A phenylalanine in a loop is the most distinctive residue of this site on a cupin from Lachnospiraceae. It shares the site with a valine and several charged and polar side chains. The binder is a helical minibinder of 66 residues. All structures and binding effects here are computed, not measured.

Target sequence: MKRSETNGIDIYEYDKNSGKNFQPLIQFGDWRVAAASENGSGNGPITAMSRHMETDEVFVLLKGSCTIFAGGNGDHSADITPVEMEPLRLYNIRRGTWHARIIAPGSLILVVENRVTGDFNSETEVLERPVGSGV

Starting binder: NEAEVRALFERAKEASREALHSFYAAGNDKAAELVISLFLTVKAIPDPKEKRKAIIELLQTIKQLQ

This is the structural model for those sequences.
């Protein structure tokens, strides 16, 4: 949500009181910057993987901890691999790559992707066996 | 029937995707945001009869905005 502006600089802030975990903050031209907090599964497990068909998706750890689960870019997720995020690193999830994430309580990540991104150009696959239990 | 609603919803997904690209490219953010809001509302409807009606209204709204 826009917080303030000063001399041509717009300032946005994640609204922890909104009740929304994923919050689009800034969009311009073809890109969008959002922030996300815990997804309600806190400590896992991951029961589904998703992929975006029209964008790469960049994650940056702003606060706390987050695990990305990478499932490759085939027709189905495979070899699901946990990636522990570290500060000052950018994690680019390539278009069509199956992924999920566990954002720990009190944690926050930045998300950058194309502004035309949503359920209408994304796919979800329910896993036969949950992964990441207790991560 | 449920198969008809599923097929209609897939049409709505594709129409929404195309409309959003077009509206944002034209700088019509207002139309794009309306389509996003309507699509999310339609997706969340559990009753198939109500969902079918809402899908048709979404498709009509997209056409009217173009």

That phenylalanine is the target's F120, and in the starting model the binder surrounds it with K13, R17 and L20 from helix 1 and F39 from helix 2. The binder's H21 and Y24 lie against the target's V116, while its R17, D29 and K43 form salt bridges with the target's E54, R115 and D119, respectively. Each trial makes one mutation in the running best, which at first is the starting binder.

Trial 1 changes L to K at position 40 in helix 2, where the leucine only grazes the target's D119. When this mutation is modeled, the complex is stabilized, and K40 is carried forward. The lysine makes no lasting target contact, though the binder's K13 gains a hydrogen bond to the backbone of the target's S122. A positive side chain may simply suit the neighborhood of an aspartate better than a greasy one.

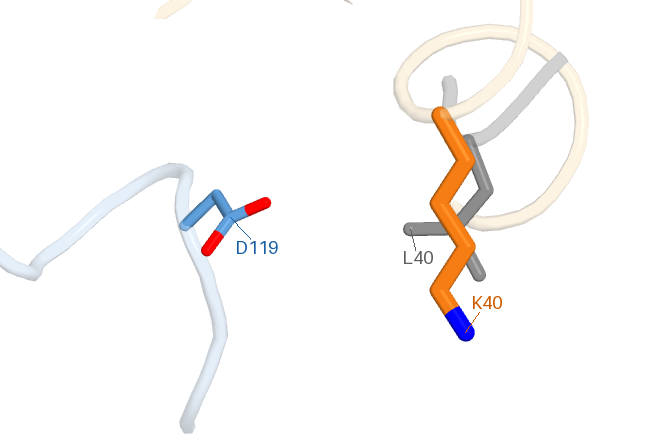
L to K at position 40, with the old side chain in gray, the new one in orange and the target's D119 in blue. Each close-up shows one of several predicted models, with close polar atoms joined by dashes; the text counts only contacts that most of the models share.

Trial 2 changes K to L at position 13, replacing the lysine that rests on the target's F120 and bonds to its S122 backbone. The L13 form is predicted to grip the target far less tightly. It cannot be placed on the target with confidence, so any explanation is tentative, but leucine has no amino group to supply that hydrogen bond.

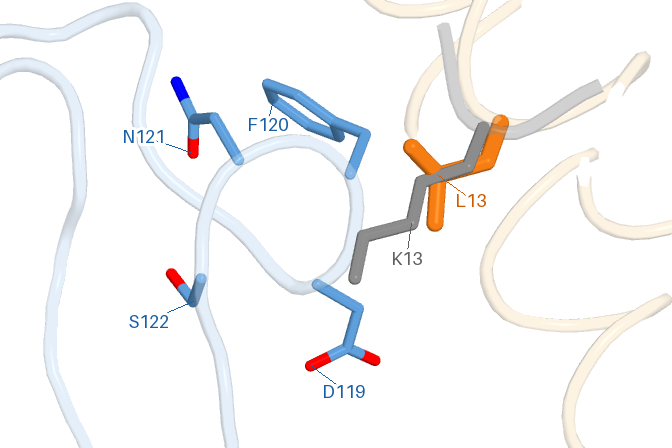
K to L at position 13, shown with the target's D119, F120, N121 and S122.

Trial 3 is L to Y at position 20, where the leucine sits against the target's F120. What this variant does to predicted binding is reduce it sharply. No reliable pose emerges. My guess is that the space beside the target's ring cannot take something as large and rigid as tyrosine.

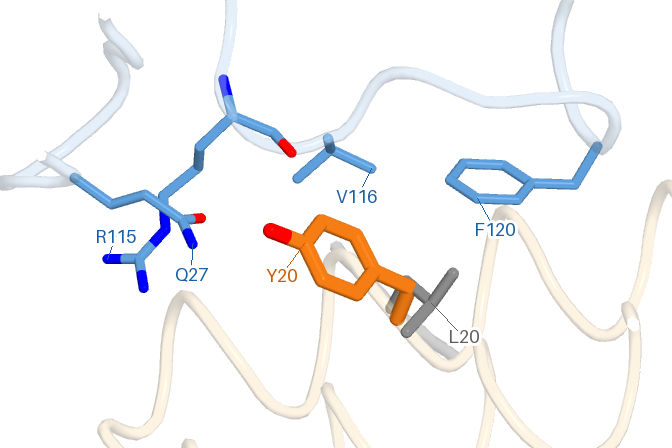
L to Y at position 20, laid onto the earlier design's pose, with the target's Q27, R115, V116 and F120.

Trial 4 changes H to A at position 21 in helix 1. The histidine touches the target's E54 and V116 and hydrogen bonds to the glutamate. The sequence containing A21 is expected to bind much more loosely, and its position on the target is uncertain. Removing the ring takes away both a polar partner and packing surface, which probably accounts for the loss.

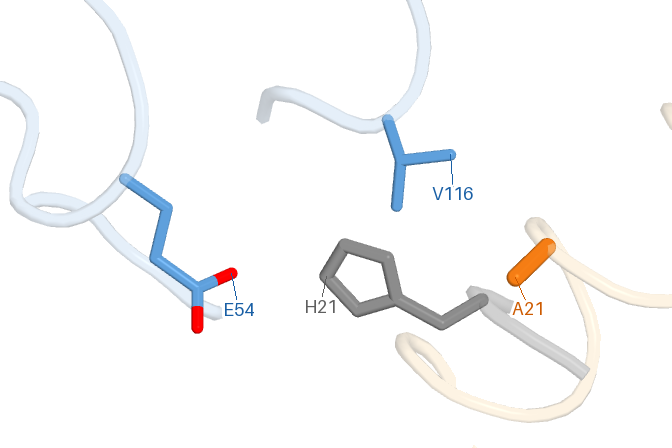
H to A at position 21, shown with the target's E54 and V116.

Trial 5 changes P to L at position 48 in helix 3, where the proline has no consistent contact with the target. In the model, the stability of the complex is about the same, so the proline stays. Leucine makes no regular contact either, and the position is presumably too remote to matter.

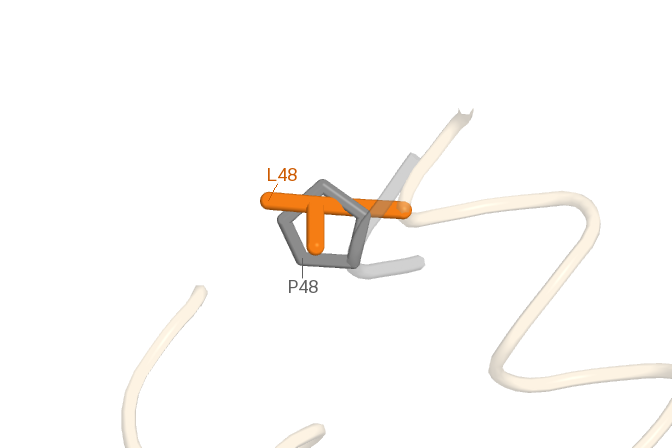
P to L at position 48, with no target residue near enough to draw.

Trial 6 is R to K at position 17. The arginine lies against the target's E54, F120 and N121 and forms a salt bridge with E54. The K17 form has a weaker predicted grip. Lysine keeps the bridge and the F120 contact but misses N121.

Elsewhere, the binder's K13 and H21 lose their hydrogen bonds, its K43 trades the salt bridge with the target's D119 for a backbone hydrogen bond, and its L20 picks up the target's V116. Charge alone seems insufficient here, and arginine's longer, broader head may help keep the neighboring contacts aligned.

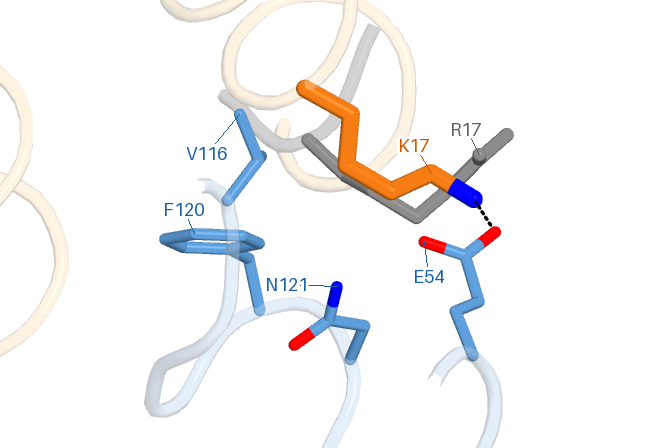
R to K at position 17, shown with the target's E54, V116, F120 and N121.

Trial 7 changes I to S at position 36 in helix 2, where the isoleucine just brushes the target's F120. Relative to the running best, the effect on computed binding is to improve it, and S36 is kept along with K40. Serine also only brushes the ring, and the binder's K43 loses its salt bridge to the target's D119. These contacts don't explain the gain, though a smaller, more polar residue may fit this edge more comfortably.

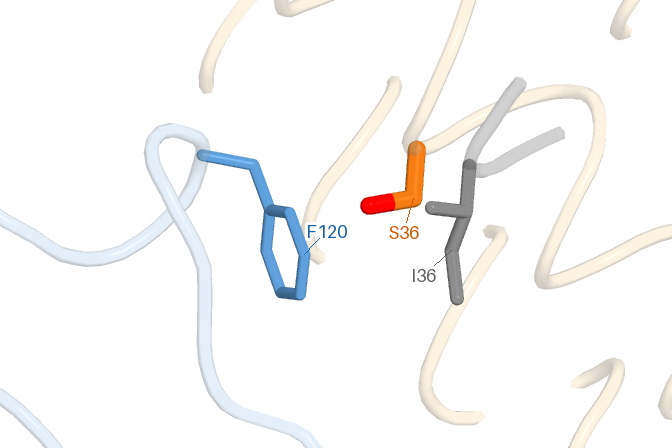
I to S at position 36, shown with the target's F120.

Trial 8 changes L to V at position 20, shortening a side chain that leans on the target's F120. The sequence containing V20 binds more tightly in the prediction and becomes the running best. Valine holds the same contact, and the binder's S36 now settles against F120 as well. A compact hydrophobic residue probably lets the ring nestle closer between the helices.

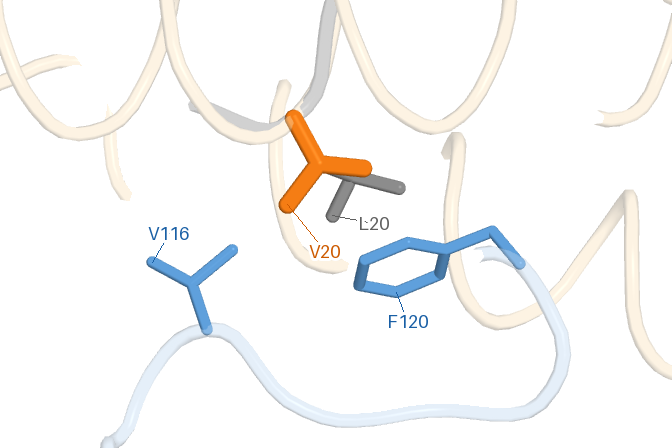
L to V at position 20, shown with the target's V116 and F120.

Trial 9 is V to K at position 20, where the valine contacts the target's F120. When the lysine is modeled, the complex is strongly destabilized. It reaches both V116 and F120 on the target, but the binder's S36 comes off the ring. The likely costs are extra length in a tight space and a charge held between two nonpolar side chains.

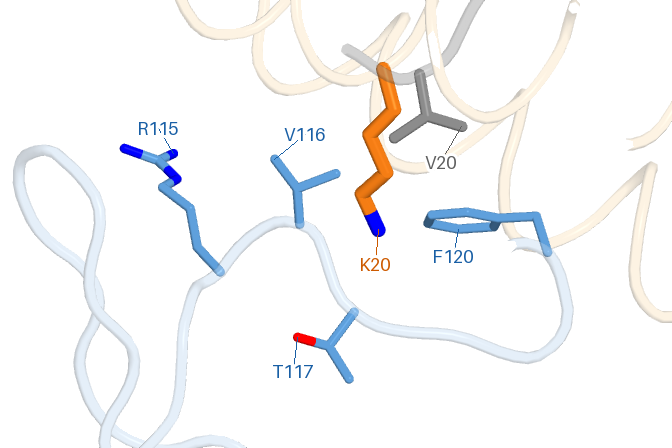
V to K at position 20, shown with the target's R115, V116, T117 and F120.

Trial 10 changes A to K at position 44, a helix 2 site with no persistent target contact. The K44 form is predicted to grip about as tightly as the running best and is not kept. The lysine finds no steady partner, which suggests that extra positive charge is not useful just anywhere.

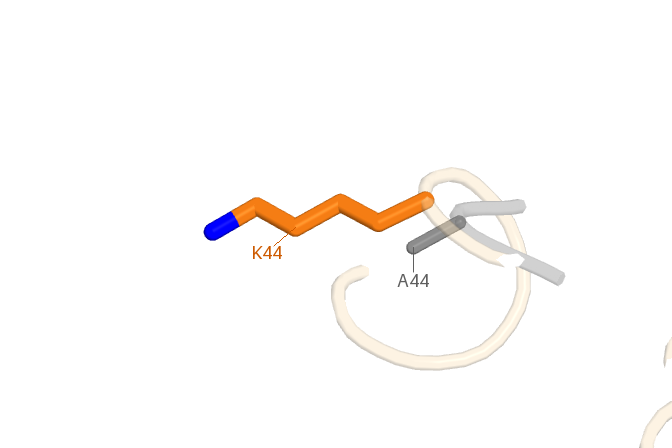
A to K at position 44, with no target residue close enough to show.

Trial 11 changes S to T at position 36, where the serine lies against the target's F120. What this does to predicted binding is essentially nothing, so serine stays. Threonine keeps the contact, and the binder's K43 regains its salt bridge with the target's D119. There appears to be room for one more methyl group on a small hydroxyl-bearing residue.

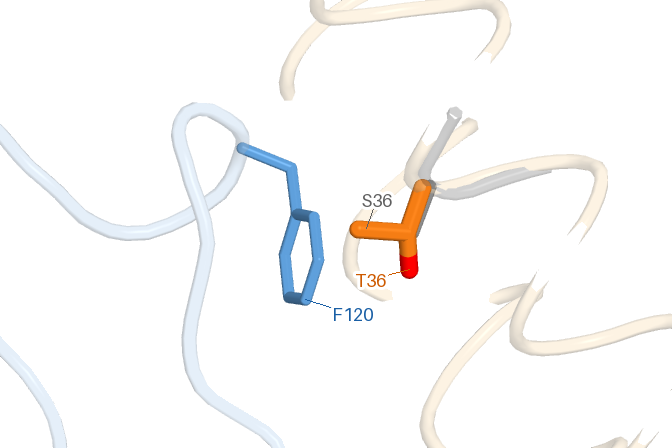
S to T at position 36, shown with the target's F120.

Trial 12 is F to I at position 39, whose ring meets the target's D119 and F120. The sequence containing I39 is computed to bind more loosely. Isoleucine still touches F120 but no longer D119, although the binder's K43 forms a salt bridge with that aspartate. A broad aromatic face likely covers this stretch of loop better than a shorter, branched side chain.

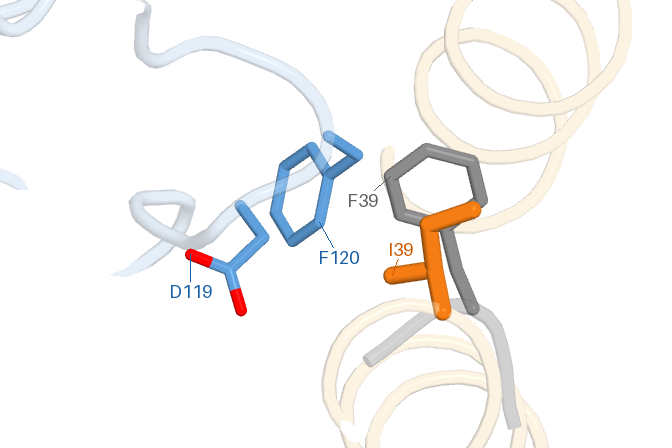
F to I at position 39, shown with the target's D119 and F120.

Trial 13 changes Y to F at position 24 in helix 1, where the tyrosine rests on the target's R115 and V116. The modeled complex is essentially unaffected, and tyrosine is retained. Phenylalanine makes the same contacts, implying that the ring does the packing and the hydroxyl adds little.

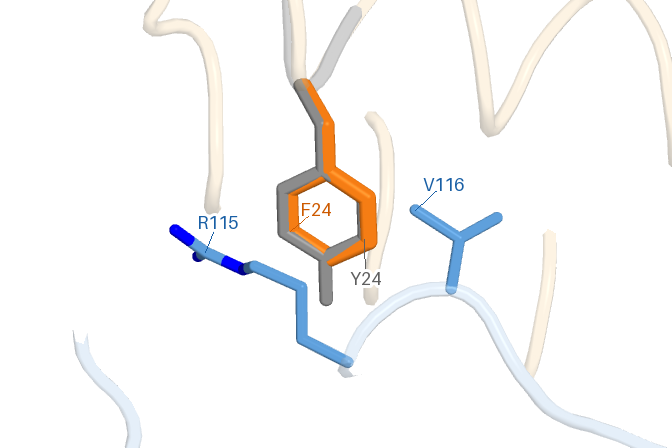
Y to F at position 24, shown with the target's R115 and V116.

Trial 14 changes K to R at position 13, where the lysine runs along the target's F120 and bonds to its S122 backbone. The R13 form is expected to hold the target less tightly. Yet arginine keeps both interactions and adds a hydrogen bond to the backbone of the target's D119, while the binder's K43 gains a salt bridge to the same residue. The contacts leave the loss unexplained, though the bulkier head may be harder to accommodate.

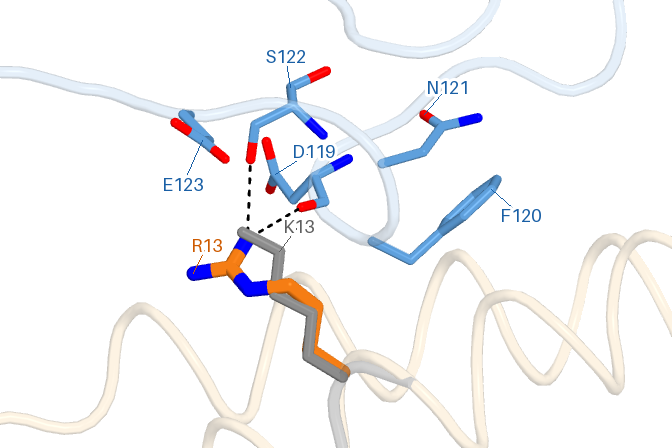
K to R at position 13, shown with the target's D119, F120, N121, S122 and E123.

Trial 15 is K to R at position 40, where the lysine in the running best makes only glancing contact with the target's D119. The variant does next to nothing to predicted binding, so lysine stays. Arginine lies against D119 and forms a salt bridge with it, and the binder's K43 gains one too. Such pairs may earn little because water competes for the same charges.

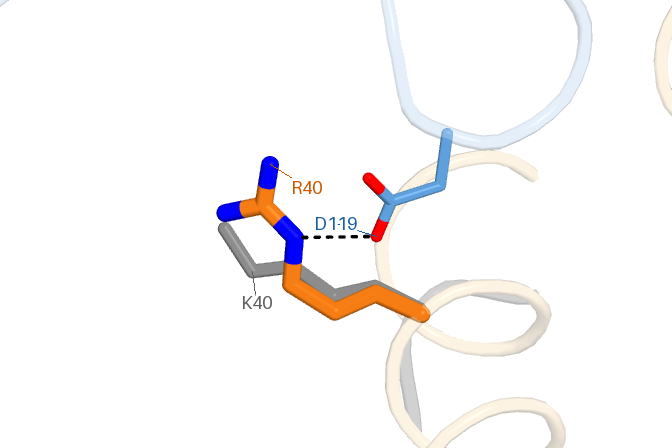
K to R at position 40, shown with the target's D119.

Trial 16 changes R to E at position 17, where the arginine pairs with the target's E54 and touches its F120 and N121. The sequence containing E17 is predicted to bind far more loosely. Glutamate still reaches F120 and N121, but it puts a negative charge close to E54. Turning attraction into repulsion is the likely cause.

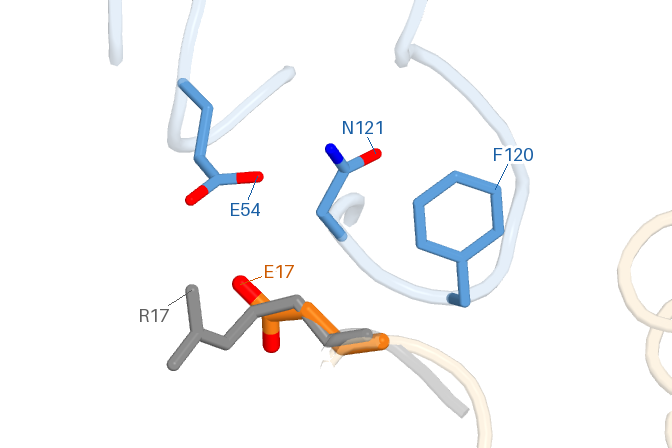
R to E at position 17, shown with the target's E54, F120 and N121.

Trial 17 changes K to R at position 43 in helix 2, where the lysine leans on the target's D119. With arginine modeled, the complex is about as stable as before, and the mutation is not carried forward. Arginine keeps that contact and adds a salt bridge to D119 and a hydrogen bond to the target's T124. The cost of pinning down a flexible side chain may cancel their benefit.

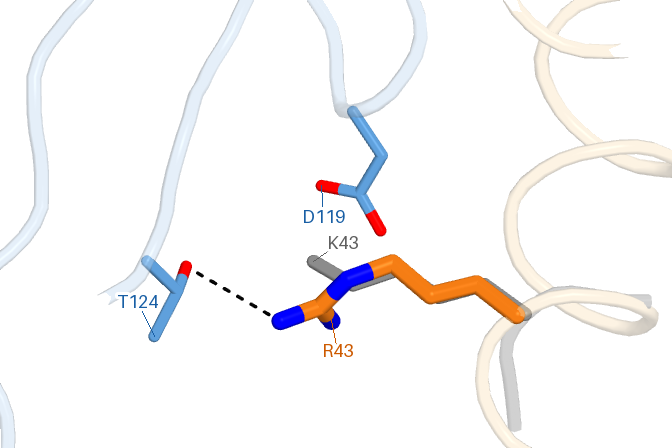
K to R at position 43, shown with the target's D119 and T124.

Trial 18 repeats H to A at position 21, now in a binder carrying V20 and S36. The histidine still bonds to the target's E54 and touches its V116. The A21 form grips less tightly in the model. This time there is a pose to inspect: alanine keeps V116 but loses E54. The binder's K13, R17 and S36 also lose their respective links to the target's S122, N121 and F120, suggesting that histidine helps seat the whole interface.

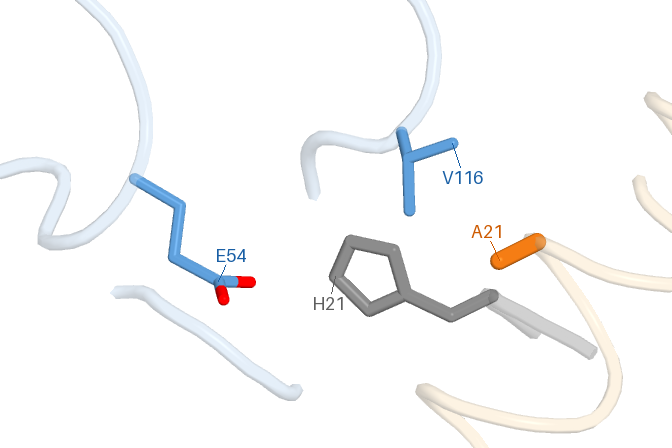
H to A at position 21, shown beside the target's E54 and V116.

Trial 19 is S to F at position 36, where the serine adjoins the target's F120. Its predicted effect, relative to the running best, is to reduce binding. The new ring touches the target's T117, G118 and F120. The binder's V20 also gains the target's V116, and its Y24 and E33 hydrogen bond to the target's Q27. The added contacts don't explain a loss, but bulk here may push the binder into a less favorable position.

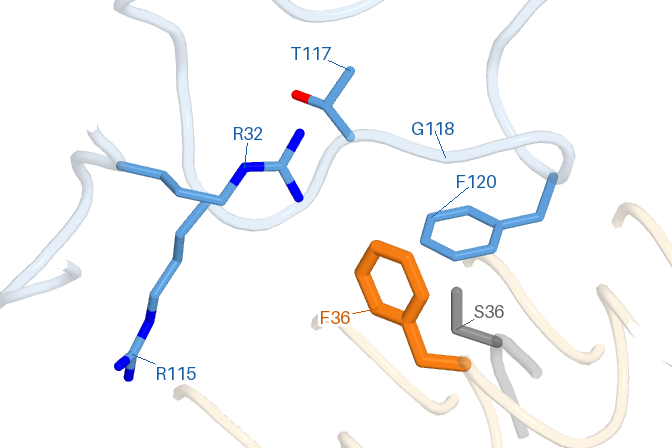
S to F at position 36, shown with the target's R32, R115, T117, G118 and F120.

The best design overall is the one from trial 8, combining L to K at position 40, I to S at position 36 and L to V at position 20. Its predicted binding is far better than the starting binder's, and its interface is modeled with confidence.

Final binder: NEAEVRALFERAKEASREAVHSFYAAGNDKAAELVSSLFKTVKAIPDPKEKRKAIIELLQTIKQLQ

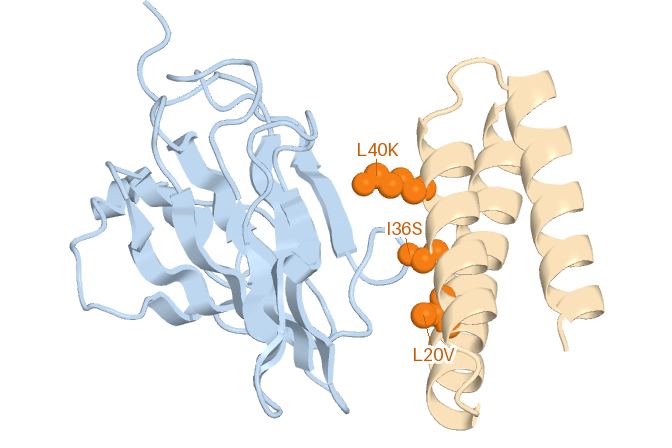
The whole final complex, with the target in pale blue, the binder in pale orange and the side chains that differ from the start as orange spheres.

What the predictions favor against this target is a close fit around its F120. On the binder, that means a compact hydrophobic valine at 20, a small polar serine or threonine at 36, and an aromatic ring at 39. The surrounding polar contacts look specific: lysine at 13 for the target's S122 backbone, and arginine at 17 with histidine at 21 for its E54.

There is more freedom farther out. Binder position 24 takes tyrosine or phenylalanine against the target's R115 and V116, and positions 40 and 43 take lysine or arginine near its D119. The binder's D29 keeps its salt bridge with the target's R115, but its importance is untested.

The models argue against tyrosine or lysine at binder position 20, large hydrophobic residues at 36, leucine at 13 or 40, an acid at 17, and removing the rings at 21 and 39. Even exchanging lysine and arginine is disfavored at 13 and 17. Fit around the target's phenylalanine and well-matched partners for its E54 appear to count for more than extra contacts at the rim.